Target, a DUF6455 domain-containing protein: MHDLDKLKRHAALFDEMAQLQDVDLEQAMLDGHLSIPDLDDAVLRCANCKEPRACAVWQAQQSVPVIQPPAYCQNQELFTELKEG

Starting design, a 92-residue minibinder: DDEELEEIELRLYRGFVGPIERSPDRFAIAILYLSRYKRSKNERIRKIFRELAELLKDEAIKELIARILKRNGATEEEYEIVREFIKEFAKN

A model of the two together, with the target as the first chain:
Amino acid sequence: MHDLDKLKRHAALFDEMAQLQDVDLEQAMLDGHLSIPDLDDAVLRCANCKEPRACAVWQAQQSVPVIQPPAYCQNQELFTELKEG
Amino acid sequence: DDEELEEIELRLYRGFVGPIERSPDRFAIAILYLSRYKRSKNERIRKIFRELAELLKDEAIKELIARILKRNGATEEEYEIVREFIKEFAKN
Repeated sequence: MHDLDKLKRHAALFDEMAQLQDVDLEQAMLDGHLSIPDLDDAVLRCANCKEPRACAVWQAQQSVPVIQPPAYCQNQELFTELKEG
Repeated sequence: DDEELEEIELRLYRGFVGPIERSPDRFAIAILYLSRYKRSKNERIRKIFRELAELLKDEAIKELIARILKRNGATEEEYEIVREFIKEFAKN
């Protein structure tokens, strides 16, 4: 089992990455495009990312909505799917 | 339309229970989102997750969760971490 603080950190990184792309996770759930298991998988993929500090720095530098995450993001495919609707 | 919404709500509920049955990590993550979304500004999300949170206050449900985690291979240490986590977020 991962450390709880690590899971909290990566949930926050995932949530902020969605927000930066104008992806509304709550609406995706109401639309049937995102489930709780999808969130579990997304946070676990994020927890296995090798660039968490680079991700946090990158997120802090953004001032406008972004089109896509950095190339190293383990959730590129998920965000693409959510943006397609 | 109301029938479609009820179906989505049922799927979200089943998805939450599913993480509990699969691993301690997935349960911990599900509880993090339960804590966030039961306070959501979106009324429909808030209602769904508040109902789920009420289930977790039931001692029989807590005991069922403990048995499922141990049966699925959680160590005693992992079980205690998850149990403490449930207490922390169920207070709200």

The target's site is mostly helical. Its hydrophobic residues, including Leu7, Met29, Leu30, Ile36, Leu39, Val43 and Leu44, lie among the acidic Asp15, Glu26, Asp40 and Asp41. All structures and outcomes here are computed predictions, and none comes from an experiment. Each candidate edits the running best binder, initially the starting design, and its edits carry forward only if it takes over that role.

## Candidate 1: position 37

Q: Binder Tyr37, in helix 2, rests against target Glu26 and Met29. What does p.Tyr37Arg do?

A: Predicted affinity falls sharply. Arginine forms salt bridges with target Asp15 and Glu26, but both it and binder Phe49 lose touch with target Met29. Charge pairing apparently cannot replace that hydrophobic packing.

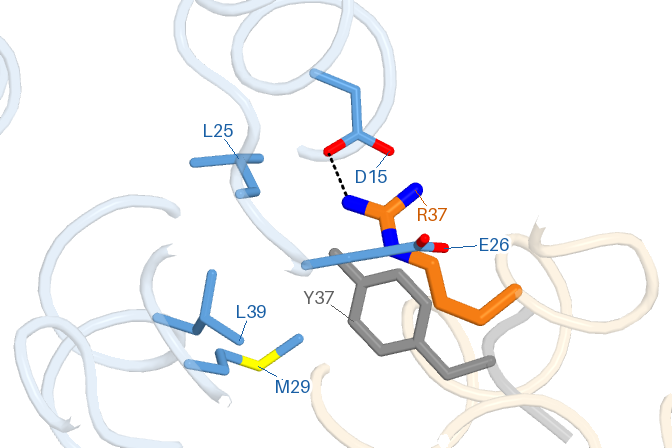
The p.Tyr37Arg edit, old side chain gray and new orange, with target Asp15, Glu26 and Met29 in blue. In every panel, a dashed line is a polar contact in that particular model; a bond that most other predictions lack is treated as absent in the text.

## Candidate 2: positions 29 and 88

Q: Binder Ile29 (helix 2) touches target Leu7, Asp40, Val43 and Leu44, while Glu88 (helix 5) grazes target Lys8. What follows from p.Ile29Leu with p.Glu88Leu?

A: A predicted loss. Leu29 keeps the same partners, Leu88 has no lasting contact, and binder Tyr33 loses target Ala11 and Asp15. Leucine's different branching may disturb the tyrosine one turn away, though either edit could be responsible.

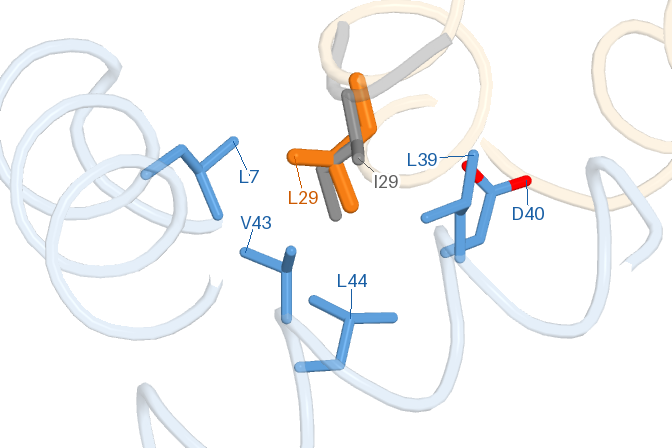
The p.Ile29Leu edit with target Leu7, Asp40, Val43 and Leu44.

## Candidate 3: position 33

Q: Binder Tyr33, in helix 2, contacts target Ala11, Leu39 and Val43 and hydrogen-bonds to Asp15. How does p.Tyr33Met fare?

A: The predicted loss is large, and the binder cannot be placed reliably. Methionine lacks the ring and hydroxyl that probably let tyrosine serve hydrophobic and acidic partners together.

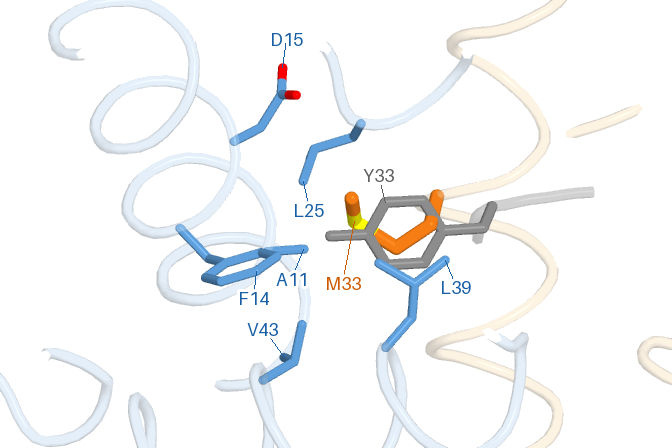
The p.Tyr33Met edit with target Ala11, Asp15, Leu39 and Val43.

## Candidate 4: position 29

Q: Binder Ile29 sits among target Leu7, Asp40, Val43 and Leu44. What happens with p.Ile29Tyr?

A: Predicted affinity falls steeply. The bound arrangement becomes uncertain, perhaps because the ring is too bulky for this spot.

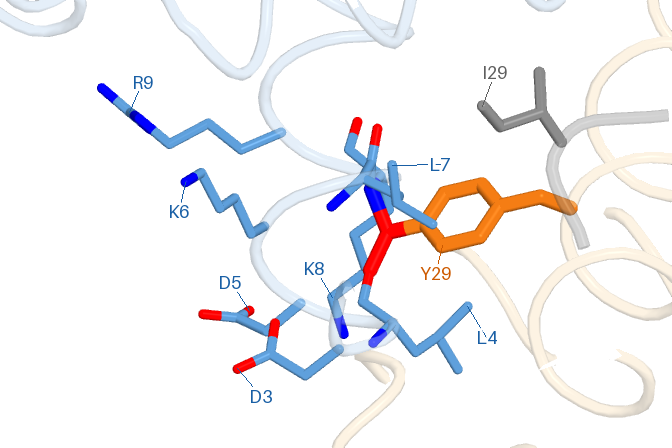
The p.Ile29Tyr edit with target Leu4, Leu7 and Lys8.

## Candidate 5: positions 37 and 45

Q: Binder Tyr37 meets target Glu26 and Met29, and Ile45 (helix 3) meets target Glu26 and Leu30. What about p.Tyr37Met with p.Ile45Ala?

A: Predicted affinity falls. Met37 retains target Met29 and Ala45 retains Leu30, but neither reaches Glu26. Despite new contacts elsewhere, the smaller side chains probably cover this patch less well; their separate effects are unknown.

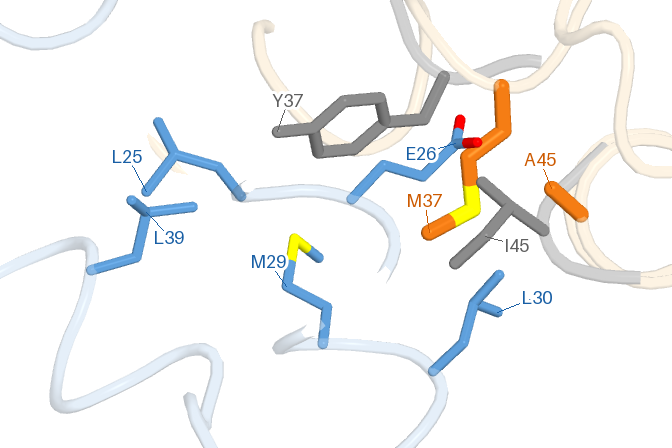
The p.Tyr37Met and p.Ile45Ala edits with target Glu26, Met29 and Leu30.

## Candidate 6: positions 16, 32 and 37

Q: Binder Phe16 (helix 1) brushes target Ile36, Leu32 (helix 2) touches target Leu7 and Lys8, and Tyr37 touches target Glu26 and Met29. How do p.Phe16Leu, p.Leu32Met and p.Tyr37Met combine?

A: They bring a large predicted loss. Leu16 has no stable partner, Met32 keeps both contacts, and Met37 keeps only Met29. As in the earlier candidates lacking a ring at 37, binder Phe49 loses target Met29. The ring may organize this patch, though three edits blur the cause.

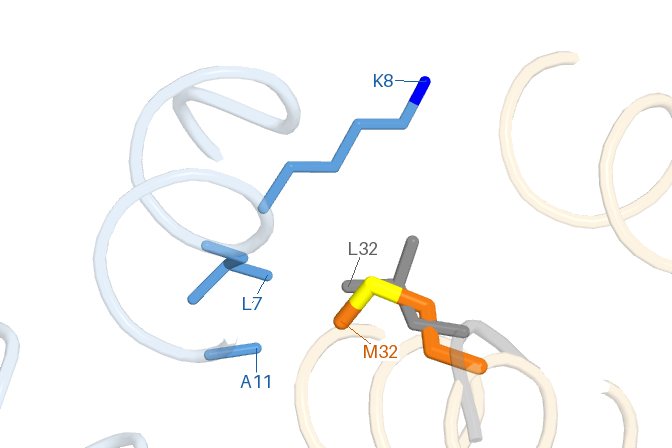
The p.Leu32Met edit with target Leu7, Lys8 and Ala11.

## Candidate 7: position 49

Q: Binder Phe49, in helix 3, lies against target Met29 and Ile36. Which way does p.Phe49Val go?

A: Predicted affinity falls a long way. Val49 makes no consistent contact, and is probably too short to reach these hydrophobic residues.

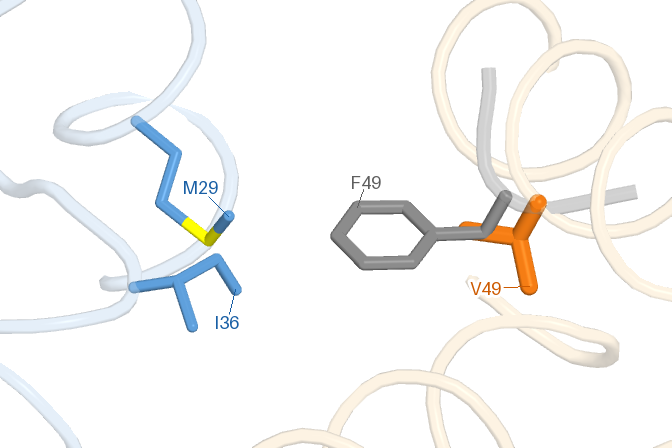
The p.Phe49Val edit with target Met29 and Ile36.

## Candidate 8: position 29

Q: Binder Ile29 contacts target Leu7, Asp40, Val43 and Leu44. What does p.Ile29Met bring?

A: A large predicted loss, with no dependable model of the complex. Methionine is hydrophobic too, which suggests that isoleucine's compact, branched shape matters.

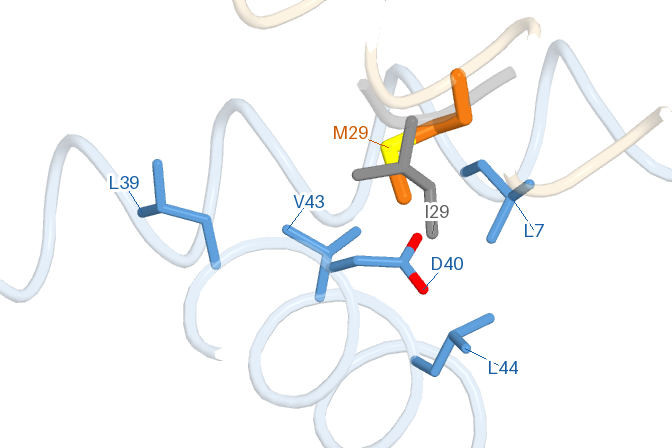
The p.Ile29Met edit with target Leu7, Asp40, Val43 and Leu44.

## Candidate 9: positions 19 and 48

Q: Binder Pro19 (helix 1) touches target Asp40, and Ile48 (helix 3) skims target Leu30. How does p.Pro19Val with p.Ile48Val fare?

A: Predicted affinity rises, and both edits enter the running best. Val19 reaches target Ile36 and Pro37 as well as Asp40, while Val48 has no lasting contact. Binder Phe16 also settles against Ile36. Broader hydrophobic contact may explain the gain, although neither edit is tested alone.

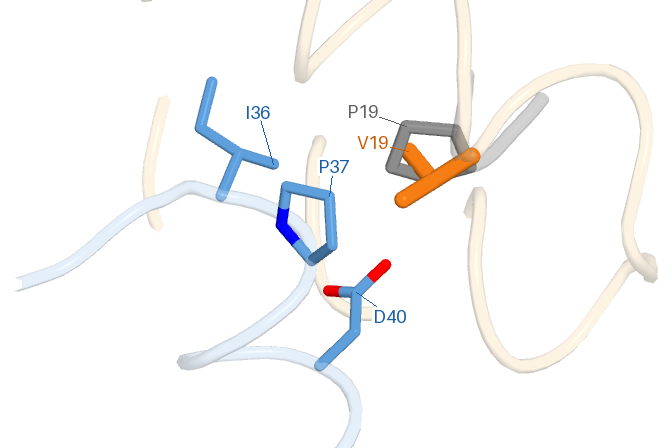
The p.Pro19Val edit with target Ile36, Pro37 and Asp40.

## Candidate 10: positions 22, 37 and 85

Q: Binder Arg22 (helix 1) currently has no stable partner, Tyr37 meets target Glu26 and Met29, and Phe85 (helix 5) meets target Leu4. What comes of p.Arg22Ile, p.Tyr37Phe and p.Phe85Ala?

A: A predicted gain, so all three carry forward. Ile22 reaches target Pro37, Phe37 adds target Leu39 to its partners, and Ala85 still touches Leu4. Binder Glu88 also forms a salt bridge with target Lys8. Better matching of nonpolar surfaces is plausible, but no single edit can take the credit.

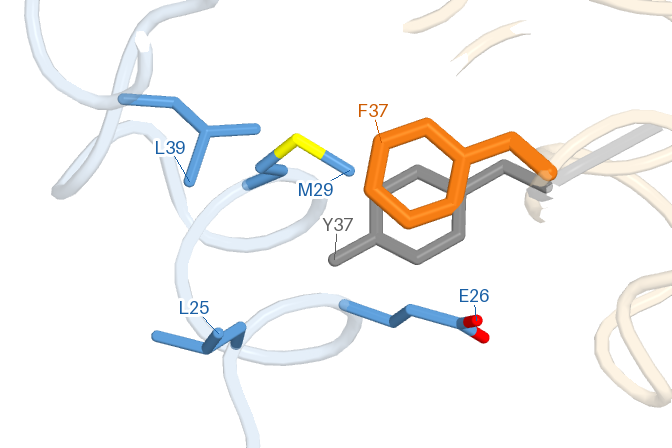
The p.Tyr37Phe edit with target Glu26, Met29 and Leu39.

## Candidate 11: position 30

Q: Binder Ala30, in helix 2, has a backbone hydrogen bond to target Asp40. What does p.Ala30Ser do?

A: Predicted affinity rises, making this the running best. Serine keeps the backbone bond and adds a side-chain hydrogen bond to Asp40. Its small hydroxyl probably satisfies the carboxylate without crowding its neighbours.

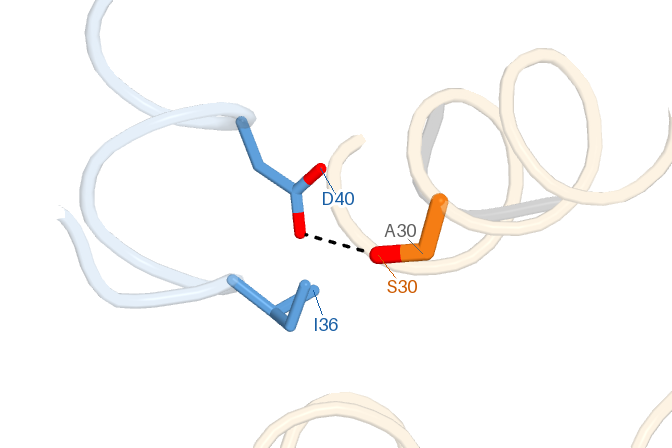
The p.Ala30Ser edit with target Ile36 and Asp40.

## Candidate 12: positions 16, 22 and 45

Q: Binder Phe16 grazes target Ile36, Ile22 touches target Pro37, and Ile45 touches target Glu26 and Leu30. What about p.Phe16Leu, p.Ile22Lys and p.Ile45Ala?

A: Predicted affinity falls sharply. Leu16 and Ala45 keep their partners, but Lys22 leaves Pro37, and binder Leu12 shifts from target Met29 to Ile36. Thinner hydrophobic packing is a possible cause, with each edit's share unresolved.

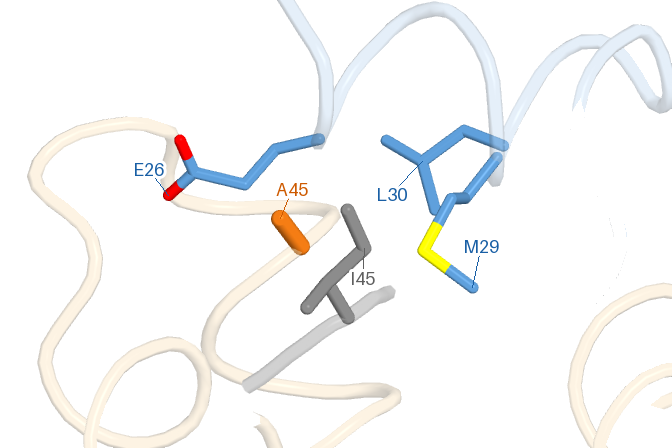
The p.Ile45Ala edit with target Glu26, Met29 and Leu30.

## Candidate 13: positions 26, 32 and 45

Q: Binder Arg26 (helix 2) lies against target Asp40 and Leu44 and forms a salt bridge with Asp41. Leu32 touches target Leu4, Leu7 and Lys8, and Ile45 touches target Glu26 and Leu30. How do p.Arg26His, p.Leu32Met and p.Ile45Ala combine?

A: The predicted loss is large. His26 keeps its packing and hydrogen-bonds to Asp41, Met32 loses Leu4, and Ala45 only brushes Glu26. The interface seems to loosen in several places at once.

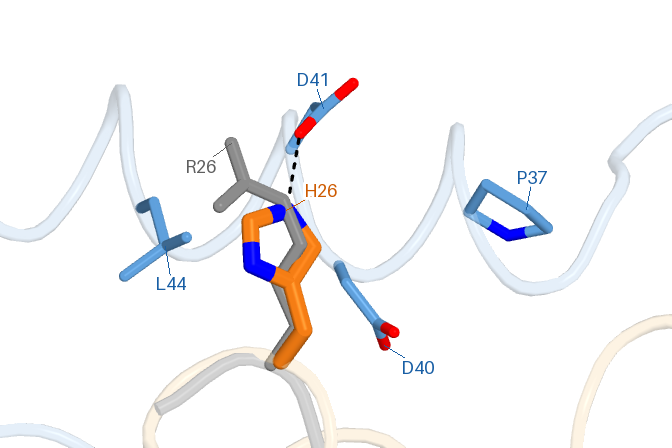
The p.Arg26His edit with target Asp40, Asp41 and Leu44.

## Candidate 14: position 5

Q: Binder Leu5 sits in a loop, without a regular target partner. What happens with p.Leu5Val?

A: Predicted affinity falls steeply. Val5 has no partner either, yet binder Ile8 loses target Leu30, and binder Arg11 loses its hydrogen bonds to the backbone of target Met29 and Leu30. The effect seems indirect, since contacts at position 5 do not explain it.

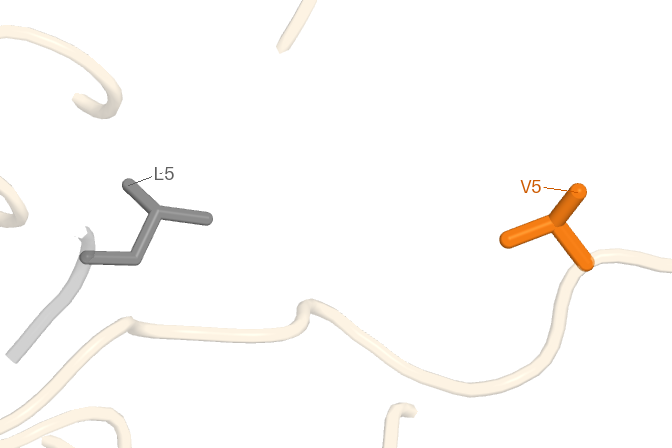
The p.Leu5Val edit, with the old binder overlaid on the new pose and no target residue near enough to draw.

## Candidate 15: position 26

Q: Binder Arg26 touches target Asp40 and Leu44 and pairs with Asp41. What does p.Arg26His do alone?

A: Predicted affinity is essentially unchanged, and the running best keeps arginine. Histidine preserves the packing, and its hydrogen bond to Asp41 apparently substitutes for the salt bridge. Candidate 13's loss therefore probably stems from its other edits or from the combination.

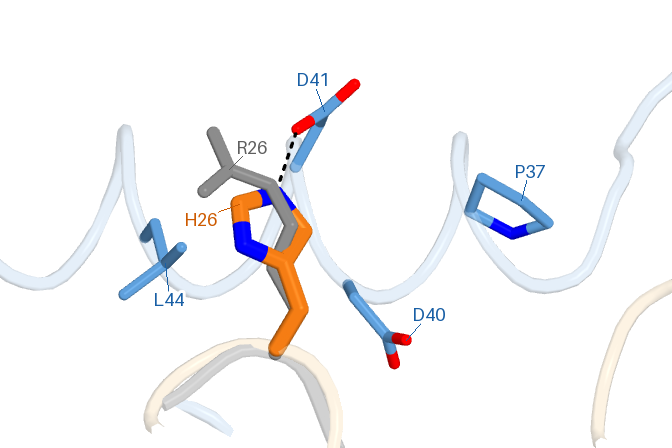
The p.Arg26His edit with target Pro37, Asp40, Asp41 and Leu44.

## Candidate 16: positions 29 and 36

Q: Binder Ile29 contacts target Leu7, Asp40, Val43 and Leu44, while Arg36 (helix 2) forms salt bridges with target Asp15 and Glu26. What follows from p.Ile29His with p.Arg36Ser?

A: A large predicted loss. His29 touches only target Leu4 and Leu7, and Ser36 holds no partner. Lost packing and lost charge pairing may both contribute.

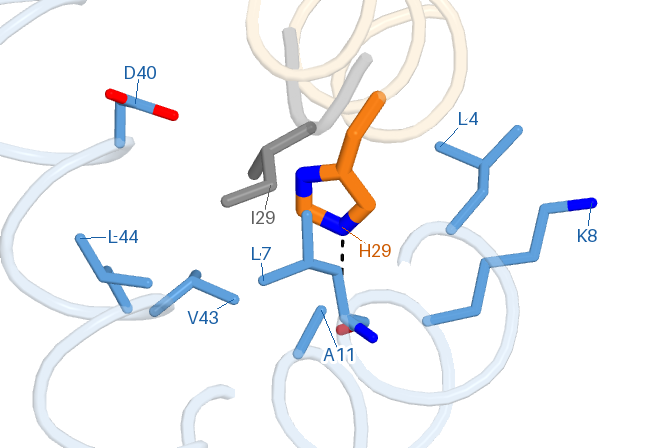
The p.Ile29His edit with target Leu4, Leu7, Asp40, Val43 and Leu44.

## What this target wants

The overall best is candidate 11, a large predicted gain over the start, with a confidently modelled interface. It carries p.Pro19Val, p.Arg22Ile, p.Ala30Ser, p.Tyr37Phe, p.Ile48Val and p.Phe85Ala.

Its sequence: DDEELEEIELRLYRGFVGVIEISPDRFAISILYLSRFKRSKNERIRKVFRELAELLKDEAIKELIARILKRNGATEEEYEIVREAIKEFAKN

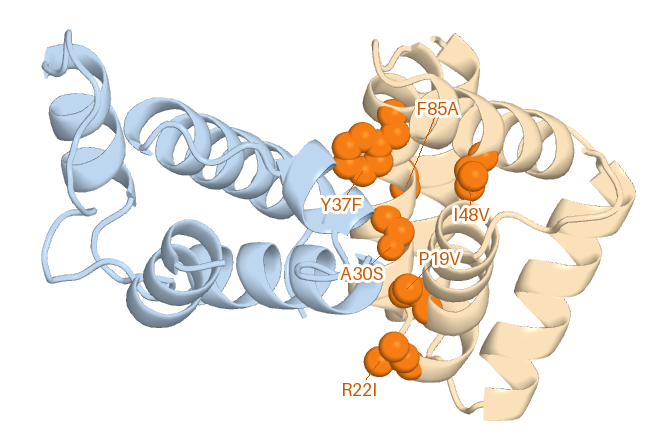
The final complex, target pale blue and binder pale orange, with side chains that differ from the start as orange spheres.

The predictions favor an interface carried by binder helix 2. They prefer isoleucine at 29 against target Leu7, Val43 and Leu44, tyrosine at 33 for packing and a hydrogen bond to target Asp15, and an aromatic ring at 37 beside target Met29. Polar binder residues meet the target's acids: Ser30 at Asp40, Arg36 at Asp15 and Glu26, and either arginine or histidine at 26 facing Asp41.

Around that helix, they favor hydrophobic binder residues at 19 and 22 near target Pro37, and isoleucine at 45 near target Leu30, though this evidence comes from combined edits. They also favor keeping binder Leu5 and Phe49, even though neither makes a firm target contact in the final model. The predictions argue against reshaping position 29, removing the rings at 33 or 49, and trading hydrophobic packing for extra charge at 37.